Nanobody substitutions against ThiS from Porphyromonas

The target, ThiS from Porphyromonas: MQVTINNQPITCLEGMGLAALLEAERIQVERTAIAVNGEVVPRASWPDFRLSEGDEILIIQATYGG

The starting nanobody, numbered sequentially like the target: QVQLQESGGGSVQAGGSLKLSCAASGRTSSILVMGWFRQAPGQDREFVATILRSGSAFYADSVKGRFTISRDNAKNTGYLQMNSLKPEDTAVYYCAAINRDSSGYVFKFDYWGQGTQVTVSS

Co-folded model of the target and the binder:
Amino acid sequence: MQVTINNQPITCLEGMGLAALLEAERIQVERTAIAVNGEVVPRASWPDFRLSEGDEILIIQATYGG
Amino acid sequence: QVQLQESGGGSVQAGGSLKLSCAASGRTSSILVMGWFRQAPGQDREFVATILRSGSAFYADSVKGRFTISRDNAKNTGYLQMNSLKPEDTAVYYCAAINRDSSGYVFKFDYWGQGTQVTVSS
Repeated sequence: MQVTINNQPITCLEGMGLAALLEAERIQVERTAIAVNGEVVPRASWPDFRLSEGDEILIIQATYGG
Repeated sequence: QVQLQESGGGSVQAGGSLKLSCAASGRTSSILVMGWFRQAPGQDREFVATILRSGSAFYADSVKGRFTISRDNAKNTGYLQMNSLKPEDTAVYYCAAINRDSSGYVFKFDYWGQGTQVTVSS
């Protein structure tokens, strides 16, 4: 199936979890917020959040600077 | 190019309320995310809240239940309703935005207002 992360297309396994995809793509998600299809996904929900074909993932800064 | 202008800051007593506004101008159709940050004297700037075009929002733990972020996409204006204010909320509040042409694995706030002062006295 195909999803997008910050407008970049990603091919992944059918029904892959959000947390699994982030790890497979080696994306650093400390200090971030994530939305799927325009809806914020709480960090506590990331381990159990399953993706679907065409999902649009937005990863944004959730803290100031480093 | 996007310009952001905050308004609505001022002085209130603890327990009071203020509503901040952030007017956007320029290429406003390119704004994906609006956010609020704050900086108290002697401290680093900290995240307060963010809102997507959908209206979905995310808050820092320190303001949950007291602050409400909103936006009017037609007016290109964001708002921060601040209730039950405490002296520790005293800071300069900054409006910020993420543009749709952002790149990378984490989109960052690249557009900033000049800030508006909020002072909460006990």

Every structure here is computed, and every verdict on binding is a prediction from those structures, not a measurement.

1. Is F109->I, in the binder's CDR3, beneficial, detrimental or neutral? Highly detrimental, the prediction says. F109 lies against the target's Q61 and hydrogen-bonds to it through the backbone, but with isoleucine the binder cannot be placed reliably. A branched side chain may be a poor replacement for the flat ring. The starting design remains the incumbent.

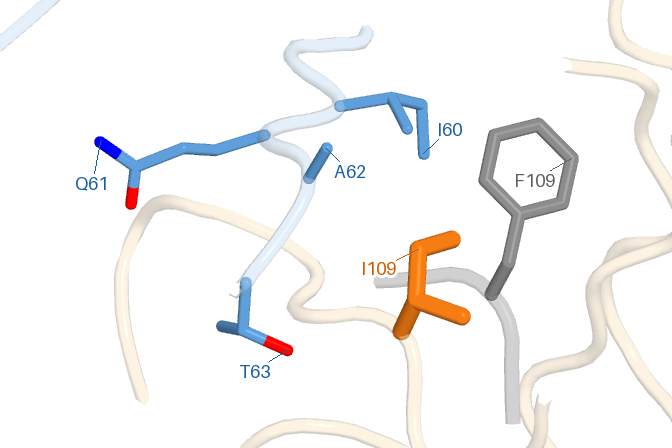
F109->I beside target residues I60 to T63, with the old side chain gray, the new one orange and the target blue. Each close-up shows one of several predicted models, with close polar atoms joined by dashes; the description keeps to bonds found in a majority of the models.

2. Would S56->Y in CDR2, together with K108->H in CDR3, change how the binder holds the target? Yes, predicted binding is far weaker. In the incumbent, S56 touches the target's E39 and hydrogen-bonds to the backbone of V40, while K108 only grazes the target's Q61. The candidate has no dependable binding geometry, and neither substitution can be singled out.

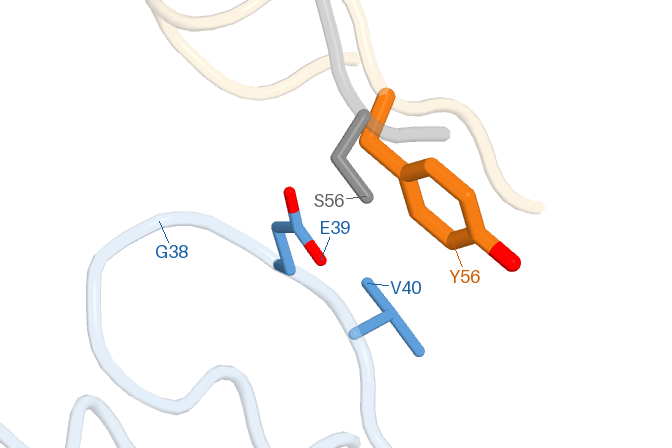
S56->Y near the target's G38, E39 and V40.

3. Should S54->L, in CDR2, be avoided? Not necessarily, since it is computed to be neutral. Serine hydrogen-bonds to the backbone of the target's G38, whereas leucine has no hydroxyl and just brushes that residue. The bond appears dispensable, but the incumbent stays.

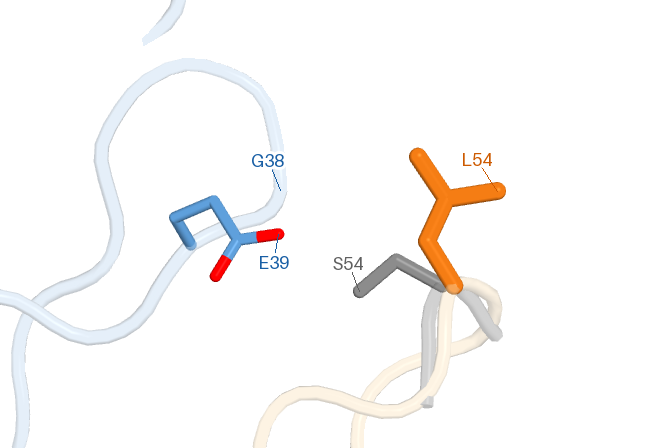
S54->L near the target's G38 and E39.

4. Does combining S54->N with F107->Y, in CDR3, make a stronger or weaker binder than the incumbent? Weaker, by prediction. N54 keeps the bond to the target's G38 and adds contact there. Y107 retains phenylalanine's contacts with the target's N6 and L58 and its backbone pairing with I59 and Q61, adding contact with I60 and a hydrogen bond to the N6 backbone. The binder's Y105 and V106 also gain contacts, though its S56 loses the target's E39. These mostly added contacts do not explain the decline, and the pair is dropped.

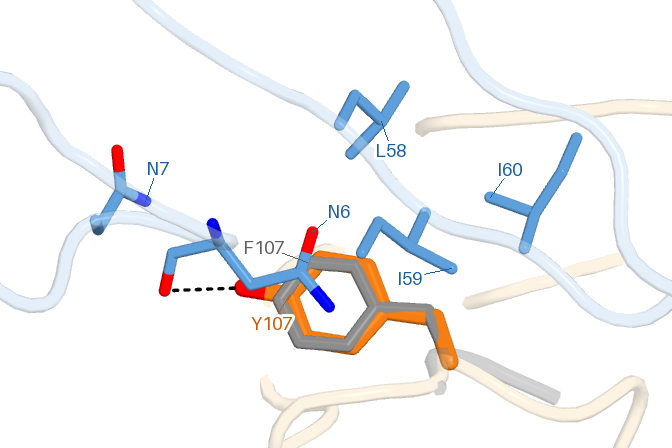
F107->Y among the target's N6, N7, L58, I59 and I60.

5. Which word suits S54->D: beneficial, detrimental or neutral? Detrimental, with a large predicted loss. Serine's bond to the target's G38 gives way to a complex too uncertain to interpret. Since leucine is tolerated here, charge is a likelier cause than size: a carboxylate would sit near backbone oxygens and the target's acidic E39.

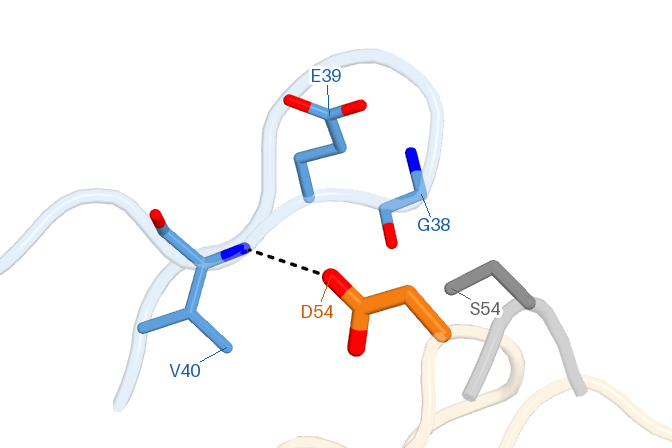
S54->D near the target's G38, E39 and V40.

6. Would Y105->P, in CDR3, make any difference to binding? Yes, the candidate is expected to bind more strongly. Proline gives up tyrosine's contact with the target's I27 but keeps the backbone hydrogen bond to N6, and the binder's V106 now reaches the target's I59. Proline restricts backbone motion, so it may hold the loop in a shape suited to the target's strand. This candidate becomes the incumbent.

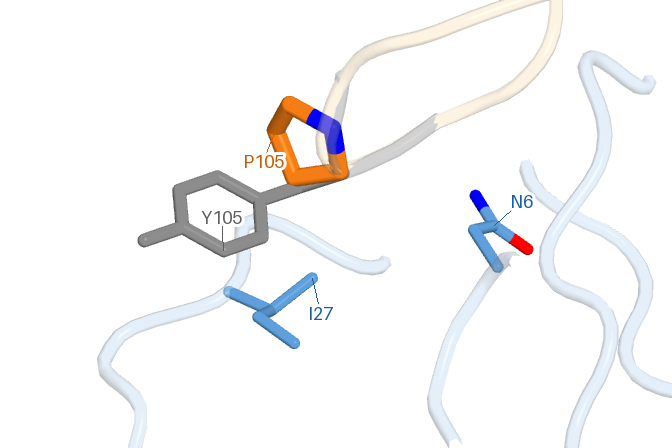
Y105->P with the target's N6 and I27.

7. Is the pairing of S56->Y and F107->M one to avoid? Yes, predicted binding drops steeply. It removes both the serine that bonds to the target's V40 and the ring that rests on its N6 and L58, and no trustworthy complex emerges. Either loss could be responsible.

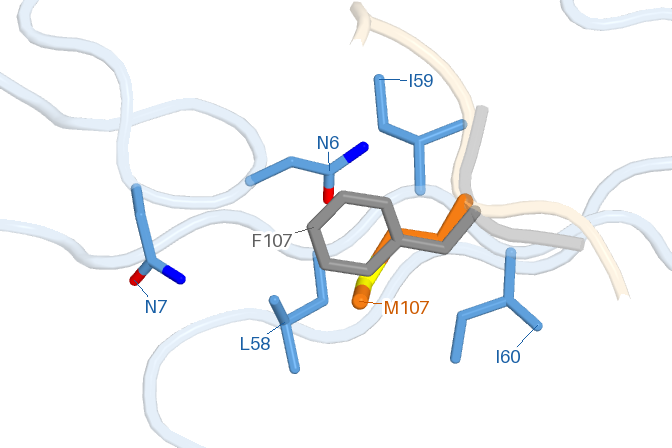
F107->M among the target's N6, N7, L58, I59 and I60.

8. Is the F107->T candidate stronger or weaker than the incumbent? Much weaker in the model, which finds no convincing placement for it. F107 pairs its backbone with the target's I59 and Q61 while its ring covers N6 and L58. Threonine could in principle make the same backbone bonds, but is probably too short to fill the ring's space.

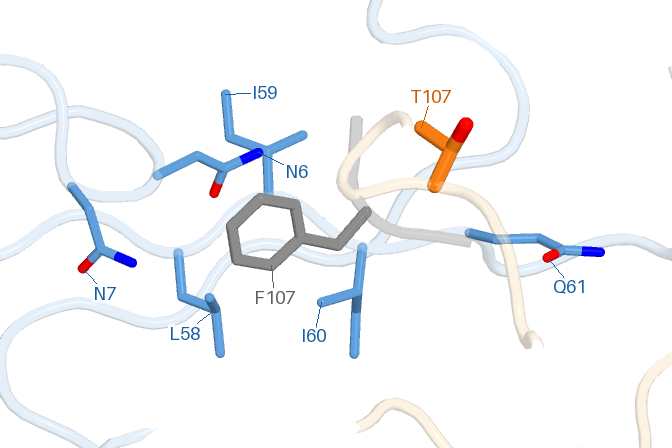
F107->T laid onto the earlier design's pose, with the target's N6, N7 and L58 to Q61.

9. How should F107->Y alone be classed: beneficial, detrimental or neutral? Neutral, as computed. Tyrosine preserves the ring's contacts and the backbone pairing, and again adds contact with the target's I60 and a hydrogen bond to the N6 backbone. The new bond may only repay the cost of taking a hydroxyl out of water. The incumbent keeps F107.

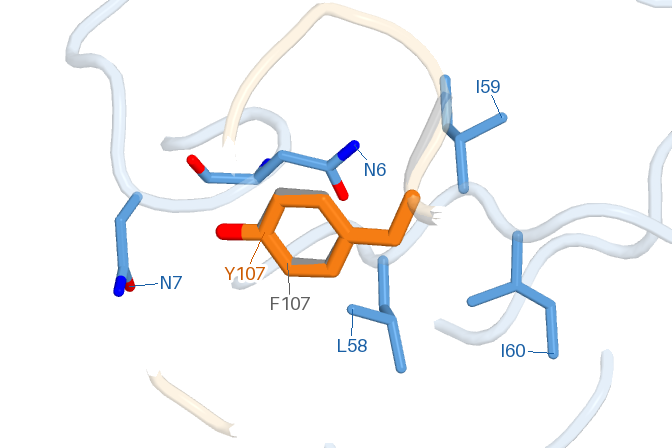
F107->Y among the target's N6, N7, L58, I59 and I60.

10. Would R100->Q, in CDR3, alter the binder's grip? No, predicted binding is essentially unchanged. Arginine and glutamine both merely skim the target's N7, so the positive charge seems to contribute little. The substitution is not kept.

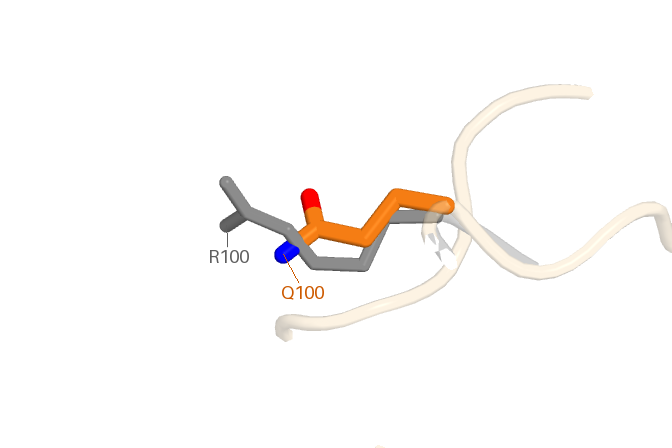
R100->Q, with no target residue close enough to be drawn.

11. Should a designer steer clear of F109->N? Yes, modelled binding falls sharply. The incumbent has a ring against the target's Q61, while this candidate settles into no credible arrangement. With both a small polar residue and the hydrophobic isoleucine faring badly, the ring's size and shape probably matter.

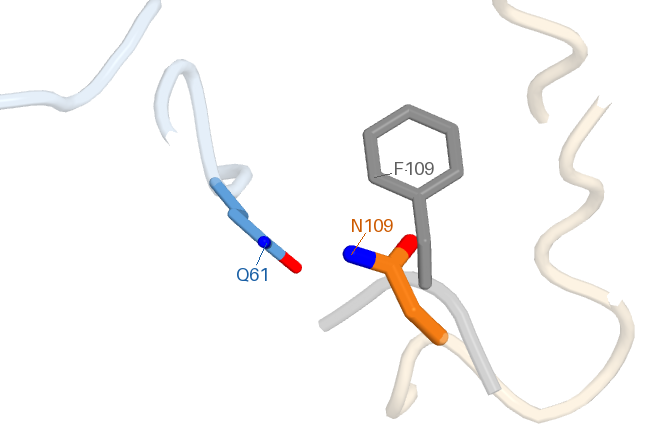
F109->N laid onto the earlier design's pose, beside the target's Q61.

12. Does F107->L give a stronger or a weaker binder? A weaker one is predicted. Leucine keeps the backbone pairing and touches the target's N6, but loses L58. Contact with the target's I60 also shifts, from the binder's I98 and V106 to its L52 and F109. Leucine seems to fill the site only partly, and the incumbent stands.

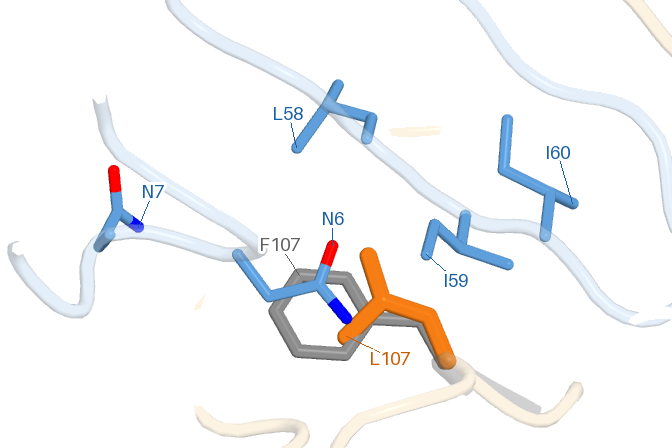
F107->L among the target's N6, N7, L58, I59 and I60.

13. Taken together, are S54->T and F107->Y beneficial, detrimental or neutral? Beneficial, according to the prediction. T54 keeps serine's hydrogen bond to the target's G38 and fits more closely against it, while Y107 makes the same contacts as in candidate 9. That candidate was neutral and differs only at position 54, which points to threonine, at least alongside Y107. Its methyl group may steady the hydroxyl, though asparagine made similar contacts in a weaker candidate, so contacts alone do not explain the gain. Both substitutions enter the incumbent.

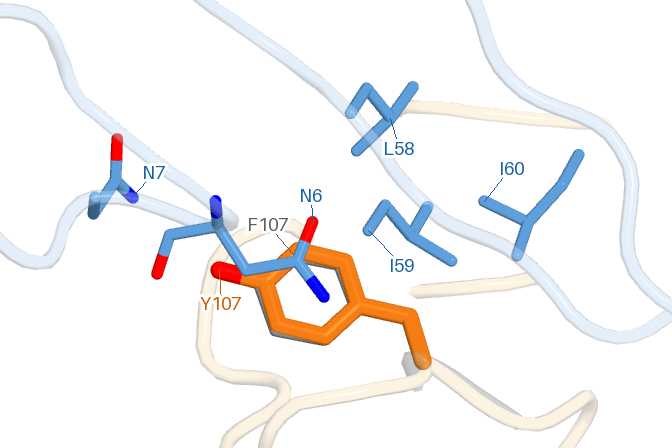
F107->Y among the target's N6, N7, L58, I59 and I60.

14. Would T50->S in CDR2, combined with F109->A, affect binding? Yes, it is computed to be far weaker, with no well-defined complex. The incumbent's T50 hardly reaches the target's I60, and alanine removes the ring at position 109. Earlier results make the ring the natural suspect, but this pair cannot separate the effects.

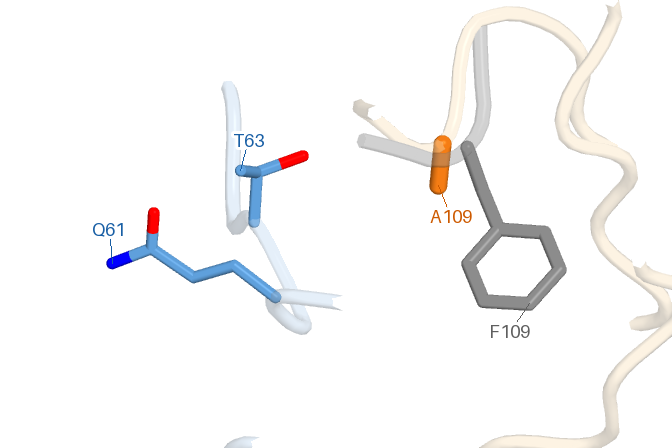
F109->A near the target's Q61 and T63.

15. Is K108->F best avoided? Yes, the expected loss of binding is large. Lysine makes only glancing contact with the target's Q61, yet phenylalanine leaves the binder's position unresolved. So light a contact does not explain the result. Perhaps a ring between the binder's Y107 and F109 disturbs the loop.

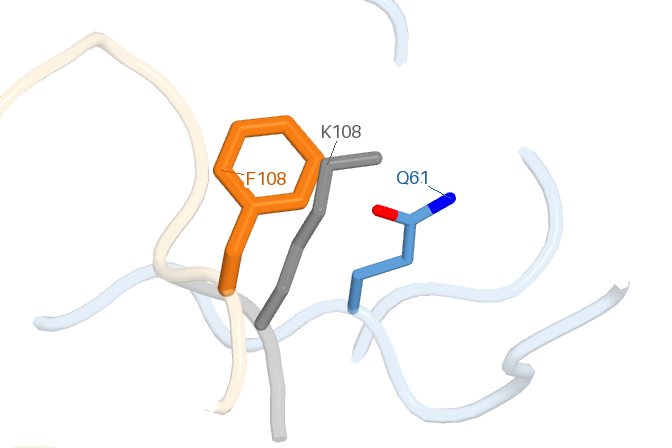
K108->F beside the target's Q61.

16. Is N99->L, in CDR3, stronger or weaker than the incumbent? Neither, as the two are predicted to be about on par. Asparagine and leucine both lack lasting contact with the target. The binder's L32, in CDR1, newly touches the target's L58 without evident benefit, and N99 stays.

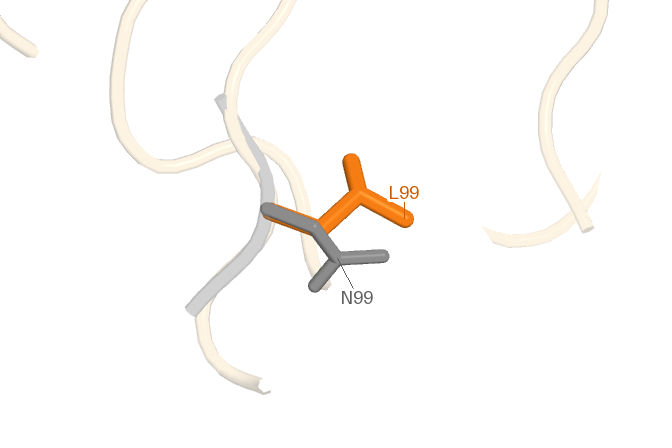
N99->L, with no target residue near enough to be shown.

17. Does T50->L count as beneficial, detrimental or neutral? Beneficial, in the model. Where threonine scarcely meets the target's I60, the longer, nonpolar leucine nestles against it, plausibly filling a hydrophobic gap. The interface adjusts around it: the binder's F37 gains the target's T63, and its V106 and K108 gain Q61. Meanwhile the binder's L52, V106 and Y107 lose the target's L58, T32 and I60, respectively. This candidate is the new incumbent.

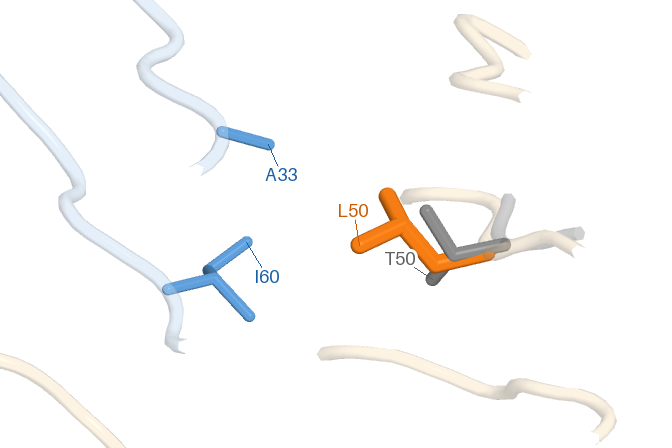
T50->L with the target's A33 and I60.

18. Would Y107->K change the strength of binding? Yes, it is predicted to be much weaker. Lysine still touches the target's N6 and L58 and keeps the backbone pairing, but the hydrogen bond to N6 disappears. The binder's F58 and V106 also lose the target's A62 and I60, respectively. Phenylalanine managed without that bond, so the likelier problem is a flexible, charged chain where a ring fits.

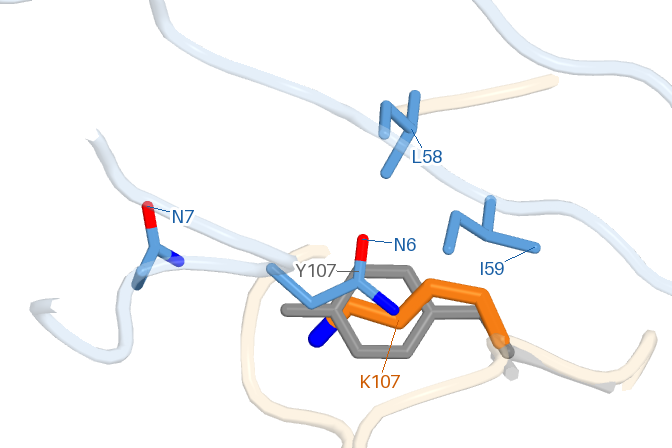
Y107->K among the target's N6, N7, L58 and I59.

19. Should S56->Y on its own be avoided? Yes, computed binding drops heavily. Tyrosine still touches the target's E39 but loses the hydrogen bond to the V40 backbone, probably because its hydroxyl sits too far out. This substitution could by itself account for candidates 2 and 7, so those say little about their other substitutions.

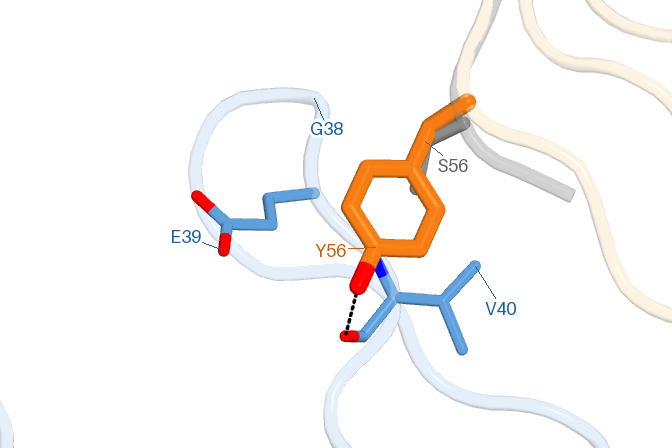
S56->Y near the target's G38, E39 and V40.

The best design is candidate 17, carrying T50->L, S54->T, Y105->P and F107->Y. Its interface is modelled with confidence, and it is predicted to bind far better than the start.

Its sequence: QVQLQESGGGSVQAGGSLKLSCAASGRTSSILVMGWFRQAPGQDREFVALILRTGSAFYADSVKGRFTISRDNAKNTGYLQMNSLKPEDTAVYYCAAINRDSSGPVYKFDYWGQGTQVTVSS

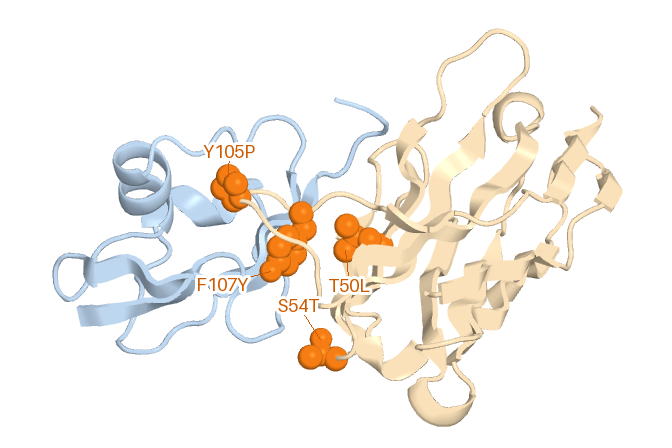
The final complex, with the target pale blue, the binder pale orange and the side chains that differ from the start as orange spheres.

What does this target want from a binder? The predictions favor a CDR3 whose backbone pairs with the target's I59 and Q61, with phenylalanine or tyrosine at binder position 107 covering the target's N6 and L58. They favor proline at 105 and keeping F109, which ends up against the target's I60. That isoleucine centres a hydrophobic contact shared with the binder's V33, I98 and V106, and leucine at 50 suits it. Along the target's G38 to V40, small hydroxyl side chains do best: threonine at binder position 54 and serine at 56. The binder's F37, R45, F47, F58 and W112 together cover the target's A62 to Y64, though none was varied.

The predictions argue against threonine, leucine or lysine at binder position 107, giving up the ring at 109, phenylalanine at 108, tyrosine at 56 and aspartate at 54. The substitutions tried at 99 and 100, which have little contact with the target, make no appreciable difference.